# Designing a minibinder for a DUF3616 protein

The target is a DUF3616 domain-containing protein from an unclassified Mesorhizobium, and the sequence may be just one domain of it.

Target sequence: MSFLDLGSLAICDLSQNGTDIFIIAGLVGDAMGPFRLYRWKPDVTPLIQHPEKLYDWPTGSEKPEGLCFLERNGKPGHLIVYDRPDESRIEGSAYAADWMATD

Starting binder, 77 residues: NEEDEEVYVVIKIVPNSKFSTGPSTTLQLIITALAKKEAKGAQKPTKPLKRMLLKVLKHLAKKNPAMKKVLKKLKKQ

The two are predicted to dock like this:
Amino acid sequence: MSFLDLGSLAICDLSQNGTDIFIIAGLVGDAMGPFRLYRWKPDVTPLIQHPEKLYDWPTGSEKPEGLCFLERNGKPGHLIVYDRPDESRIEGSAYAADWMATD
Amino acid sequence: NEEDEEVYVVIKIVPNSKFSTGPSTTLQLIITALAKKEAKGAQKPTKPLKRMLLKVLKHLAKKNPAMKKVLKKLKKQ
Repeated sequence: MSFLDLGSLAICDLSQNGTDIFIIAGLVGDAMGPFRLYRWKPDVTPLIQHPEKLYDWPTGSEKPEGLCFLERNGKPGHLIVYDRPDESRIEGSAYAADWMATD
Repeated sequence: NEEDEEVYVVIKIVPNSKFSTGPSTTLQLIITALAKKEAKGAQKPTKPLKRMLLKVLKHLAKKNPAMKKVLKKLKKQ
């Protein structure tokens, strides 16, 4: 059993790519942030694990709610979708998602 | 008539330079249902992508009632 240090944030969503686990962390409910993206490389030894922080969404950002691995032009990365998205993201049968390279 | 035609929910992902957020790139996810004959060569979503598309379709269906039918078809797929 392992404990994750996410800076007092809860897990909102997970995505696994190989042995790495990517985590959207945030506050529960309708909280407006903070929201962060972490990469966790699970380690069987330490009781407390410290995932690597990859990104802080800016204050006032839309709440990220979904994370999905997507390779683009040979680069690993993730699609990100949002709860209560800004209306500009939605048009007919199309949704404007964000994509972040893993690096 | 309104019976189960063999249709597949498919996704097209294209760049969208109109919308940018910091270090990320914006991609347009275009979701449609195609008859099996028309879906030849199109890829079905993977299980992780399907999970994300269910979330996206919930938002699309609020503004576009036709997306409710697409959502139901994706759940069966």

The site combines an exposed strand, target Ala94 to Met100, with a hydrophobic patch around target Cys68, Leu79 and Val81 and nearby acidic residues. The binder's strand 2 pairs with that strand, and its helix 1 lies across the patch.

All structures here are modeled, so read every effect on binding as a prediction. Each round swaps binder residues in the parent, the best design so far, which stays in place until a variant beats it.

## Helix 1 and strand 2

Problem 1. True or false: R51L, M52N and V56A together would cost the binder some predicted binding.

Solution. True, predicted binding is lost. Binder Arg51 forms a salt bridge with target Asp13, Met52 fills the patch, and Val56 rests on target Val81 and Tyr95. The binder adopts a different pose in which no replacement holds a steady contact. Lost charge and lost hydrophobic bulk could both contribute.

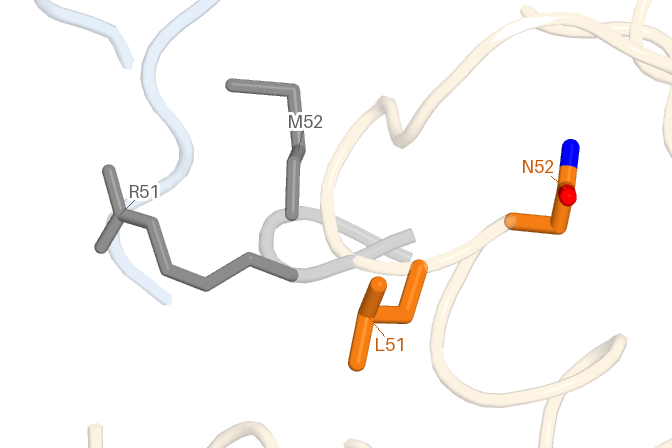
M52N and R51L, with the old binder overlaid on the new pose; old side chains are gray, new ones orange and target residues blue, though none is near enough to draw here. In every panel, a dashed line is a polar contact in that particular model; the description keeps to bonds found in a majority of the models.

Problem 2. If S24N, T26H and L29N were the only differences from the parent, would modeled binding remain the same?

Solution. No, it would fall sharply. Binder Ser24 and Thr26 give up target Met100 and Ala96, while position 29 leaves target Leu79 and Ala97 and unpairs from Tyr95. The pose shifts, and binder Val10 and Lys12 pair with the target strand instead. Polar asparagine probably suits leucine's hydrophobic seat poorly, though it is not tested alone.

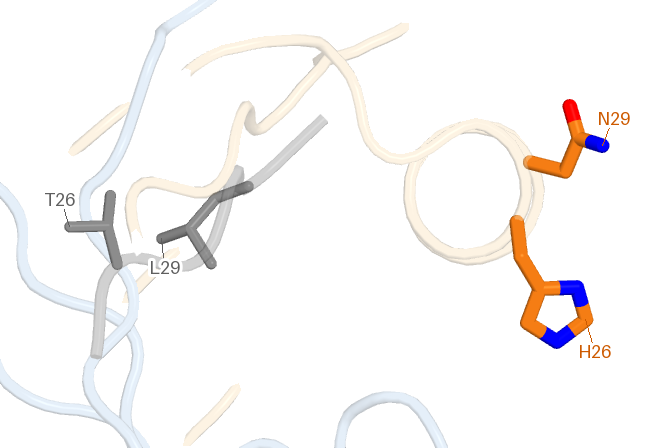
L29N and T26H, with the old binder overlaid on the new pose and no target residue within drawing range.

Problem 3. Relative to the parent, would L27M, Q28M and V56I be expected to raise or lower binding?

Solution. Lower it, most likely. Binder Met27 keeps leucine's contacts and adds target Leu79, Met28 moves from target Ala94 to Ala96, and Ile56 touches the same partners as valine. These contacts do not explain the decline.

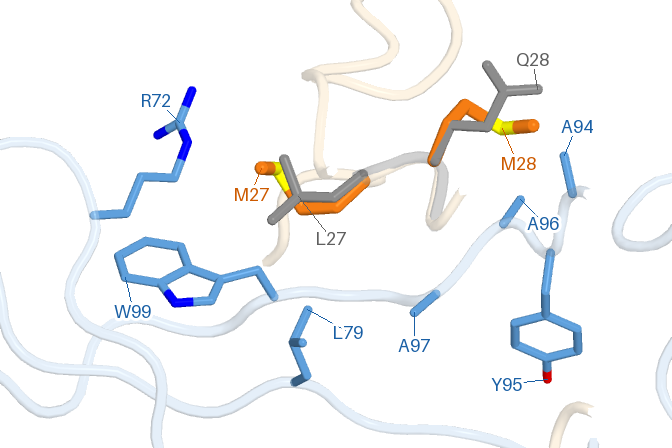
L27M and Q28M beside target Arg72, Leu79, Ala94 to Ala97 and Trp99.

Problem 4. Is the L29P variant predicted to bind the target worse?

Solution. Yes, far worse. Binder Leu29 both packs against the target and hydrogen-bonds to the backbone of target Tyr95. Proline has no backbone NH to donate and fits strands badly, which probably explains why these contacts vanish. The pose shifts, and binder Val10 again takes over the pairing.

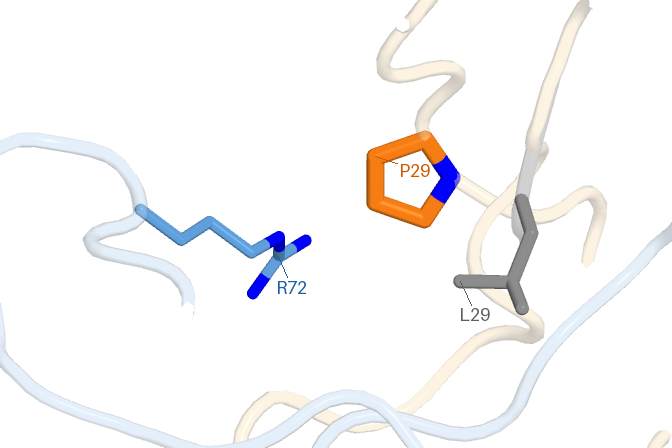
L29P near target Arg72, with the old binder overlaid on the new pose.

Problem 5. How does the T26D, L49P and V56T variant fare against the parent?

Solution. It fares worse in the prediction. Binder position 26 trades packing on target Ala96 for a salt bridge with Arg72. Binder Pro49 still touches target Cys68, and Thr56 still touches target Val81 and Tyr95. Proline may strain the helix, or threonine's hydroxyl may sit poorly on a nonpolar surface.

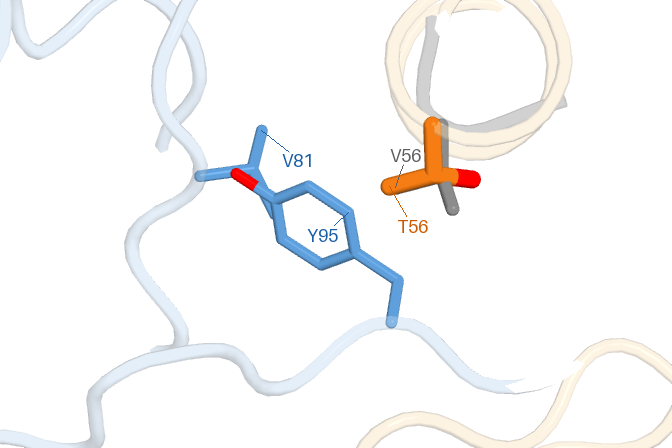
V56T against target Val81 and Tyr95.

Problem 6. True or false: I13V, L27H and L60Q would weaken predicted binding.

Solution. False; predicted binding is about the same. Binder position 13 leaves target Leu70, and Gln60 keeps target Ile90 but loses Ser93. Strand 2 slides, so binder His27 pairs with target Trp99 rather than Ala97, and Leu29 with target Ala97 rather than Tyr95. The target strand apparently accepts more than one register.

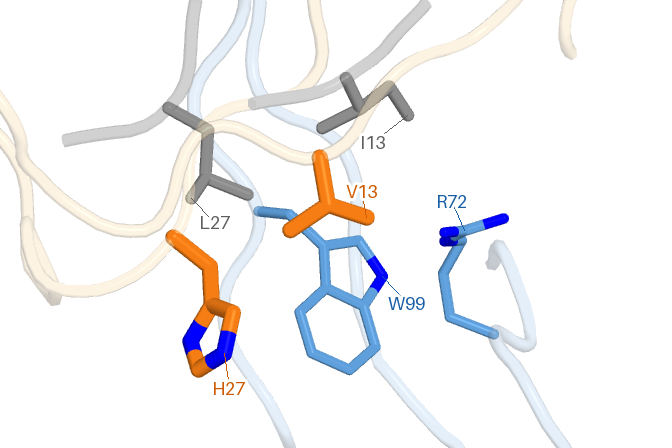
L27H and I13V near target Arg72 and Trp99, with the old binder overlaid on the new pose.

Problem 7. With I30L, I31K and K55R as the only changes, would modeled binding remain the same?

Solution. No, it would drop steeply. Binder position 30 loses its faint contact, and position 31 unpairs from target Ser93. Binder Arg55 retains lysine's salt bridge with target Asp13 but lets go of Glu65. The binder's first strand takes over the pairing, suggesting that strand 2 is unsettled.

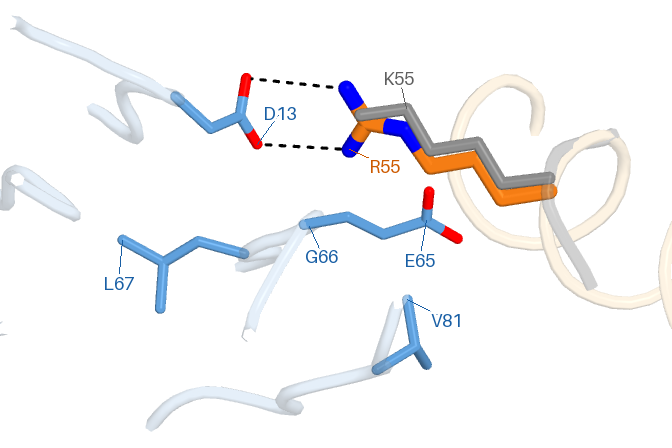
K55R among target Asp13, Glu65, Gly66, Leu67 and Val81.

## The hydrophobic patch and its borders

Problem 8. Would L27W, I30T and M52L be expected to raise or lower binding relative to the parent?

Solution. Raise it, most likely, so this variant becomes the parent. Binder Trp27 still packs on target Arg72 and Trp99, without leucine's backbone bond to Ala97. Binder Thr30 settles on target Ala94, which isoleucine only grazes. Binder Leu52 covers methionine's whole patch, perhaps more rigidly, and Lys55 loses its salt bridge with target Asp13. No swap can be credited individually.

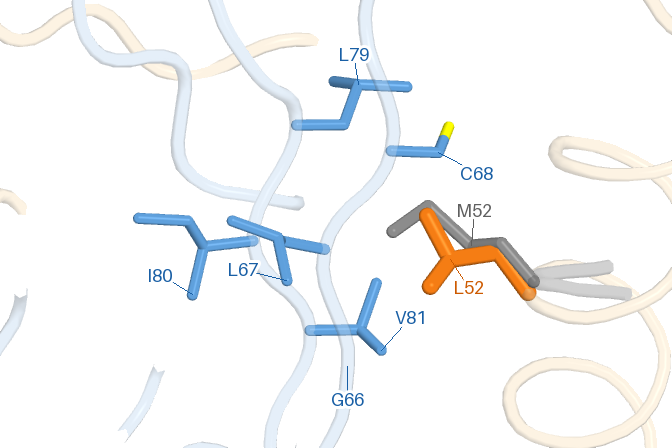
M52L against target Gly66 to Cys68 and Leu79 to Val81.

Problem 9. Is the K55Q variant predicted to bind worse?

Solution. No, better, and it is carried forward. Binder Gln55 still leans on target Glu65 but drops lysine's hydrogen bond to that residue's backbone. The contacts offer no clear reason for the gain. Possibly a neutral side chain is easier to bury here than a charge with no salt bridge.

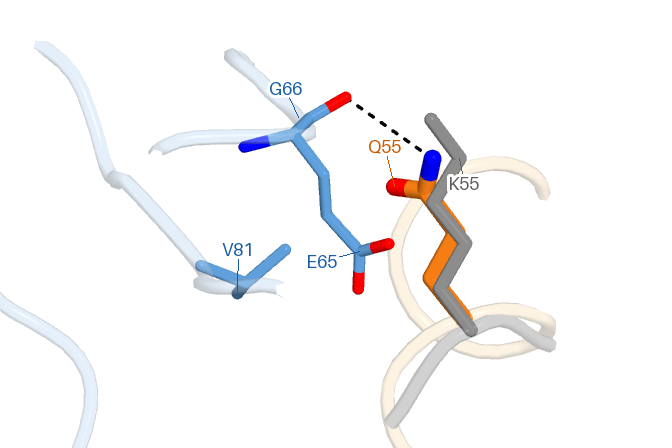
K55Q beside target Glu65, Gly66 and Val81.

Problem 10. Briefly, how does the F19M, L29Q and R51P variant compare with the parent?

Solution. It is predicted to fare far worse, and no reliable pose emerges. In the parent, binder Phe19 only brushes target Asp98, and Arg51 bridges to target Asp13. Binder Leu29, now in the slid register, packs on target Arg72, Leu79 and Trp99. A polar residue at 29 and a helix proline at 51 are both plausible causes.

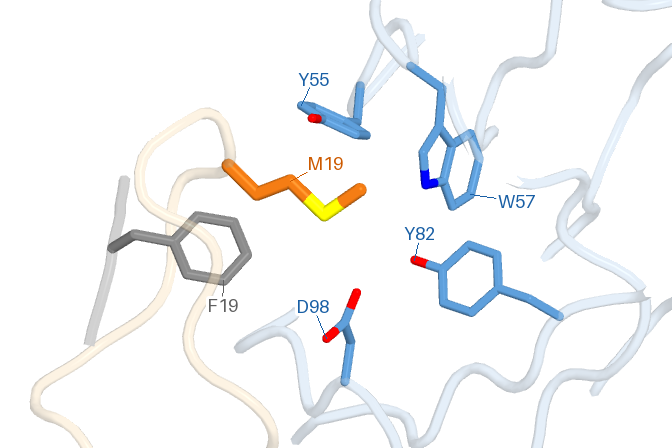
F19M near target Tyr55, Trp57, Tyr82 and Asp98, with the variant overlaid on the earlier pose.

Problem 11. True or false: I11L would cost the binder some predicted binding.

Solution. True, predicted binding declines. Both residues pack on target Leu70, so the contacts leave this unexplained. Isoleucine's branching near the backbone may better support the binder's first strand.

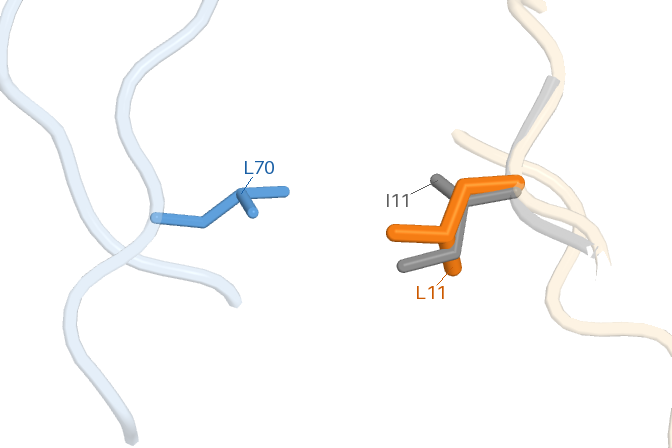
I11L against target Leu70.

## Strand 2 and the surrounding loops

Problem 12. If T26W, T32S and K63H were the only differences, would modeled binding remain the same?

Solution. No, it would decrease. Binder Trp26 keeps threonine's partners, target Asp98 and Met100, and adds Leu37, Tyr55, Trp57 and Ile80. However, binder Ser32 loosens from target Ser93, and His63 loses lysine's salt bridge with target Glu87. Those losses may outweigh the broader packing.

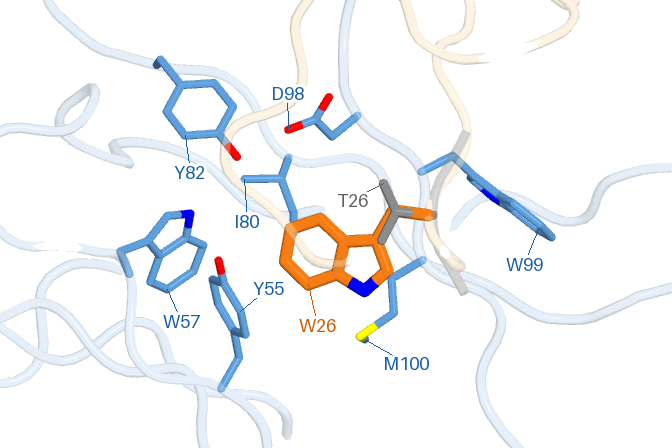
T26W among target Tyr55, Trp57, Ile80, Tyr82 and Asp98 to Met100.

Problem 13. Relative to the parent, would G22V, H59Y and K63Y be expected to raise or lower binding?

Solution. Lower it greatly, most likely. Binder Val22 adds only glancing contact, and Tyr63 forfeits the salt bridge with target Glu87. Binder Tyr59 keeps histidine's hydrogen bond to target Glu65 and gains bonds to Asp83 and Arg84, but loses the one to Tyr82's backbone. The missing charge or a less flexible loop at 22 could be responsible.

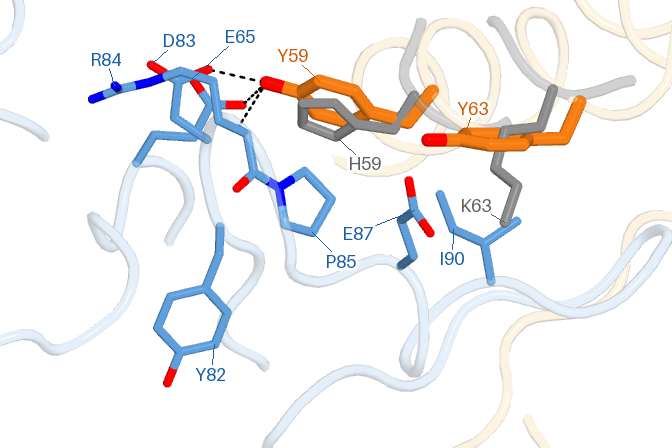
H59Y and K63Y beside target Glu65, Tyr82 to Pro85, Glu87 and Ile90.

Problem 14. Is the Q28I, A42F and V56I variant predicted to bind worse?

Solution. Yes, much worse. Binder Ile28 packs on target Ala96, which glutamine merely skims, while position 42 still makes no steady contact. Binder Ile56 keeps valine's partners, and Lys63 slips off target Ile90. Such modest changes do not account for so large a drop.

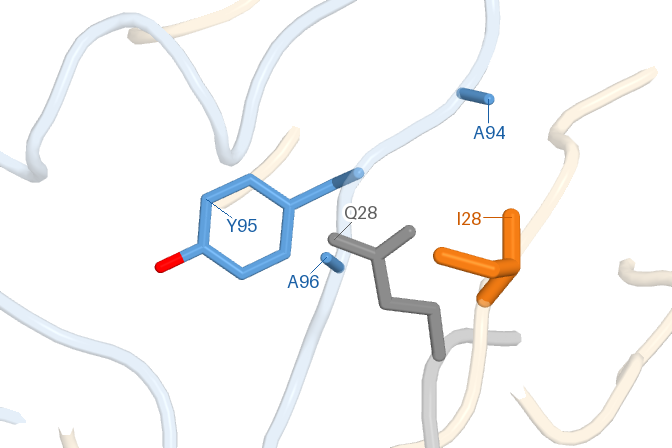
Q28I beside target Ala94 to Ala96, with the old binder overlaid on the new pose.

Problem 15. In short, how does the F19I, I31P and L52H variant fare?

Solution. Far worse than the parent in the prediction, with no dependable pose. Binder Phe19 has little contact to lose, but Ile31 pairs with target Tyr95 and Leu52 fills the patch. Proline probably disrupts the pairing, and polar histidine may suit the patch poorly.

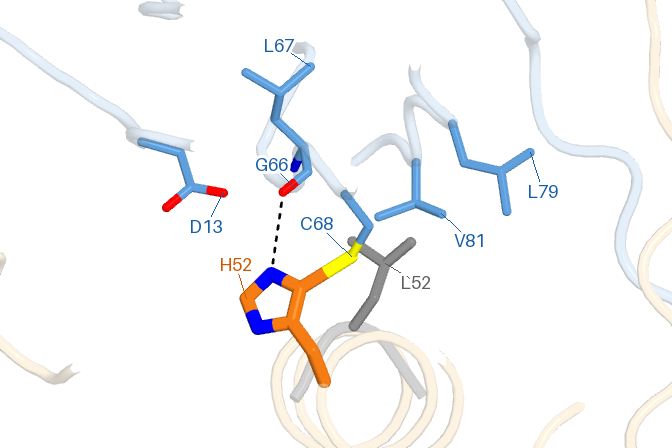
L52H near target Asp13, Gly66 to Cys68, Leu79 and Val81.

Problem 16. True or false: I31W would reduce predicted binding.

Solution. True. Binder Trp31 packs on target Tyr95 but loses isoleucine's backbone bond to it and the contact with target Ala97. Binder Leu49, Lys63 and Asn64 also shed contacts, suggesting that the bulky ring nudges the helix aside.

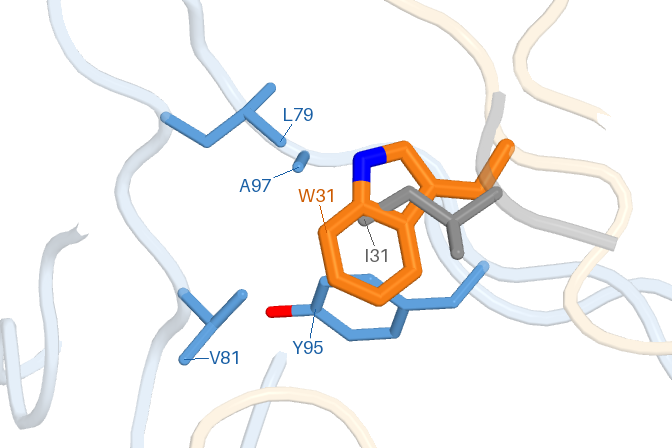
I31W among target Leu79, Val81, Tyr95 and Ala97.

## Positions away from the target surface

Problem 17. If A61I were the only difference, would modeled binding remain the same?

Solution. No, it would decrease. Neither residue steadily touches the target, but nearby binder Asn64 loses its hydrogen bond to the backbone of target Gly92. The effect is presumably indirect.

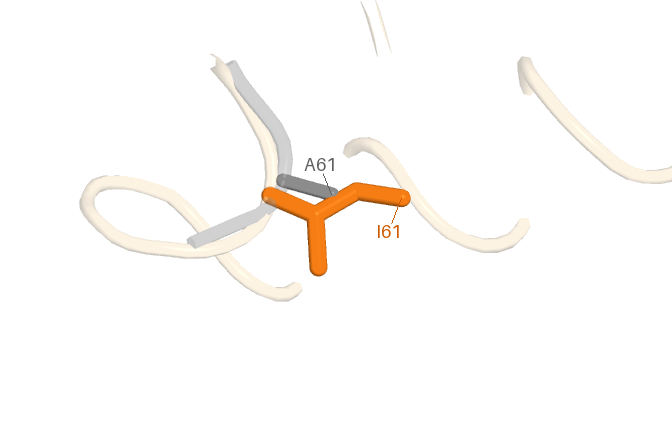
A61I, with no target residue close enough to draw.

Problem 18. Would N16D, W27L and A61I be expected to raise or lower binding?

Solution. Raise it, most likely, and all three are kept. Binder Leu27 adds target Leu79 to tryptophan's packing and pairs with target Ala97 rather than Trp99, restoring the starting register. Positions 16 and 61 make no steady contact, and binder Asn64 again loses its bond, but binder Lys18 gains a salt bridge with target Asp86. Since A61I alone is unfavorable, the gain probably comes from the other swaps or the combination.

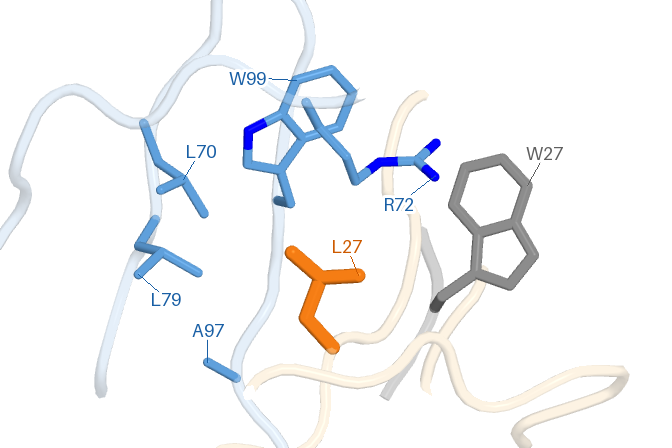
W27L among target Leu70, Arg72, Leu79, Ala97 and Trp99, with the old binder overlaid on the new pose.

## What the target wants from a binder

The round 18 design is the best overall, with a confidently modeled interface and far better predicted binding than the start. It carries N16D, I30T, M52L, K55Q and A61I.

Final sequence: NEEDEEVYVVIKIVPDSKFSTGPSTTLQLTITALAKKEAKGAQKPTKPLKRLLLQVLKHLIKKNPAMKKVLKKLKKQ

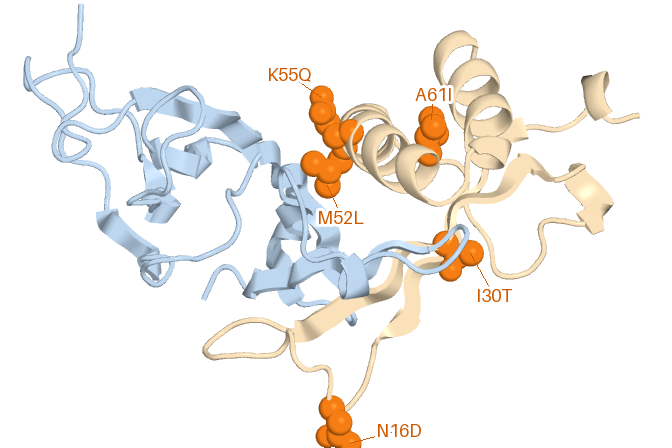
The final complex, with the target pale blue, the binder pale orange and side chains that differ from the start as orange spheres.

The predictions favor a binder strand, positions 25 to 31, paired with the target's backbone from Ser93 to Trp99. They favor leucine at binder 29 and isoleucine at 31 and 11, while 27 tolerates several side chains.

On the helix, they favor leucine or methionine at 52 over the hydrophobic patch, valine at 56 and neutral glutamine at 55. Around that core, the best design places binder Arg51, His59, Lys63 and Lys18 against target Asp13, Glu65, Glu87 and Asp86, respectively, though none is tested alone.

The predictions argue against proline in the paired strand and a bulky ring at 31. On evidence from combined swaps, they also disfavor helix prolines, polar residues at 29 or 52, and giving up the charge at 63. Extra contacts alone do not reliably improve predicted binding.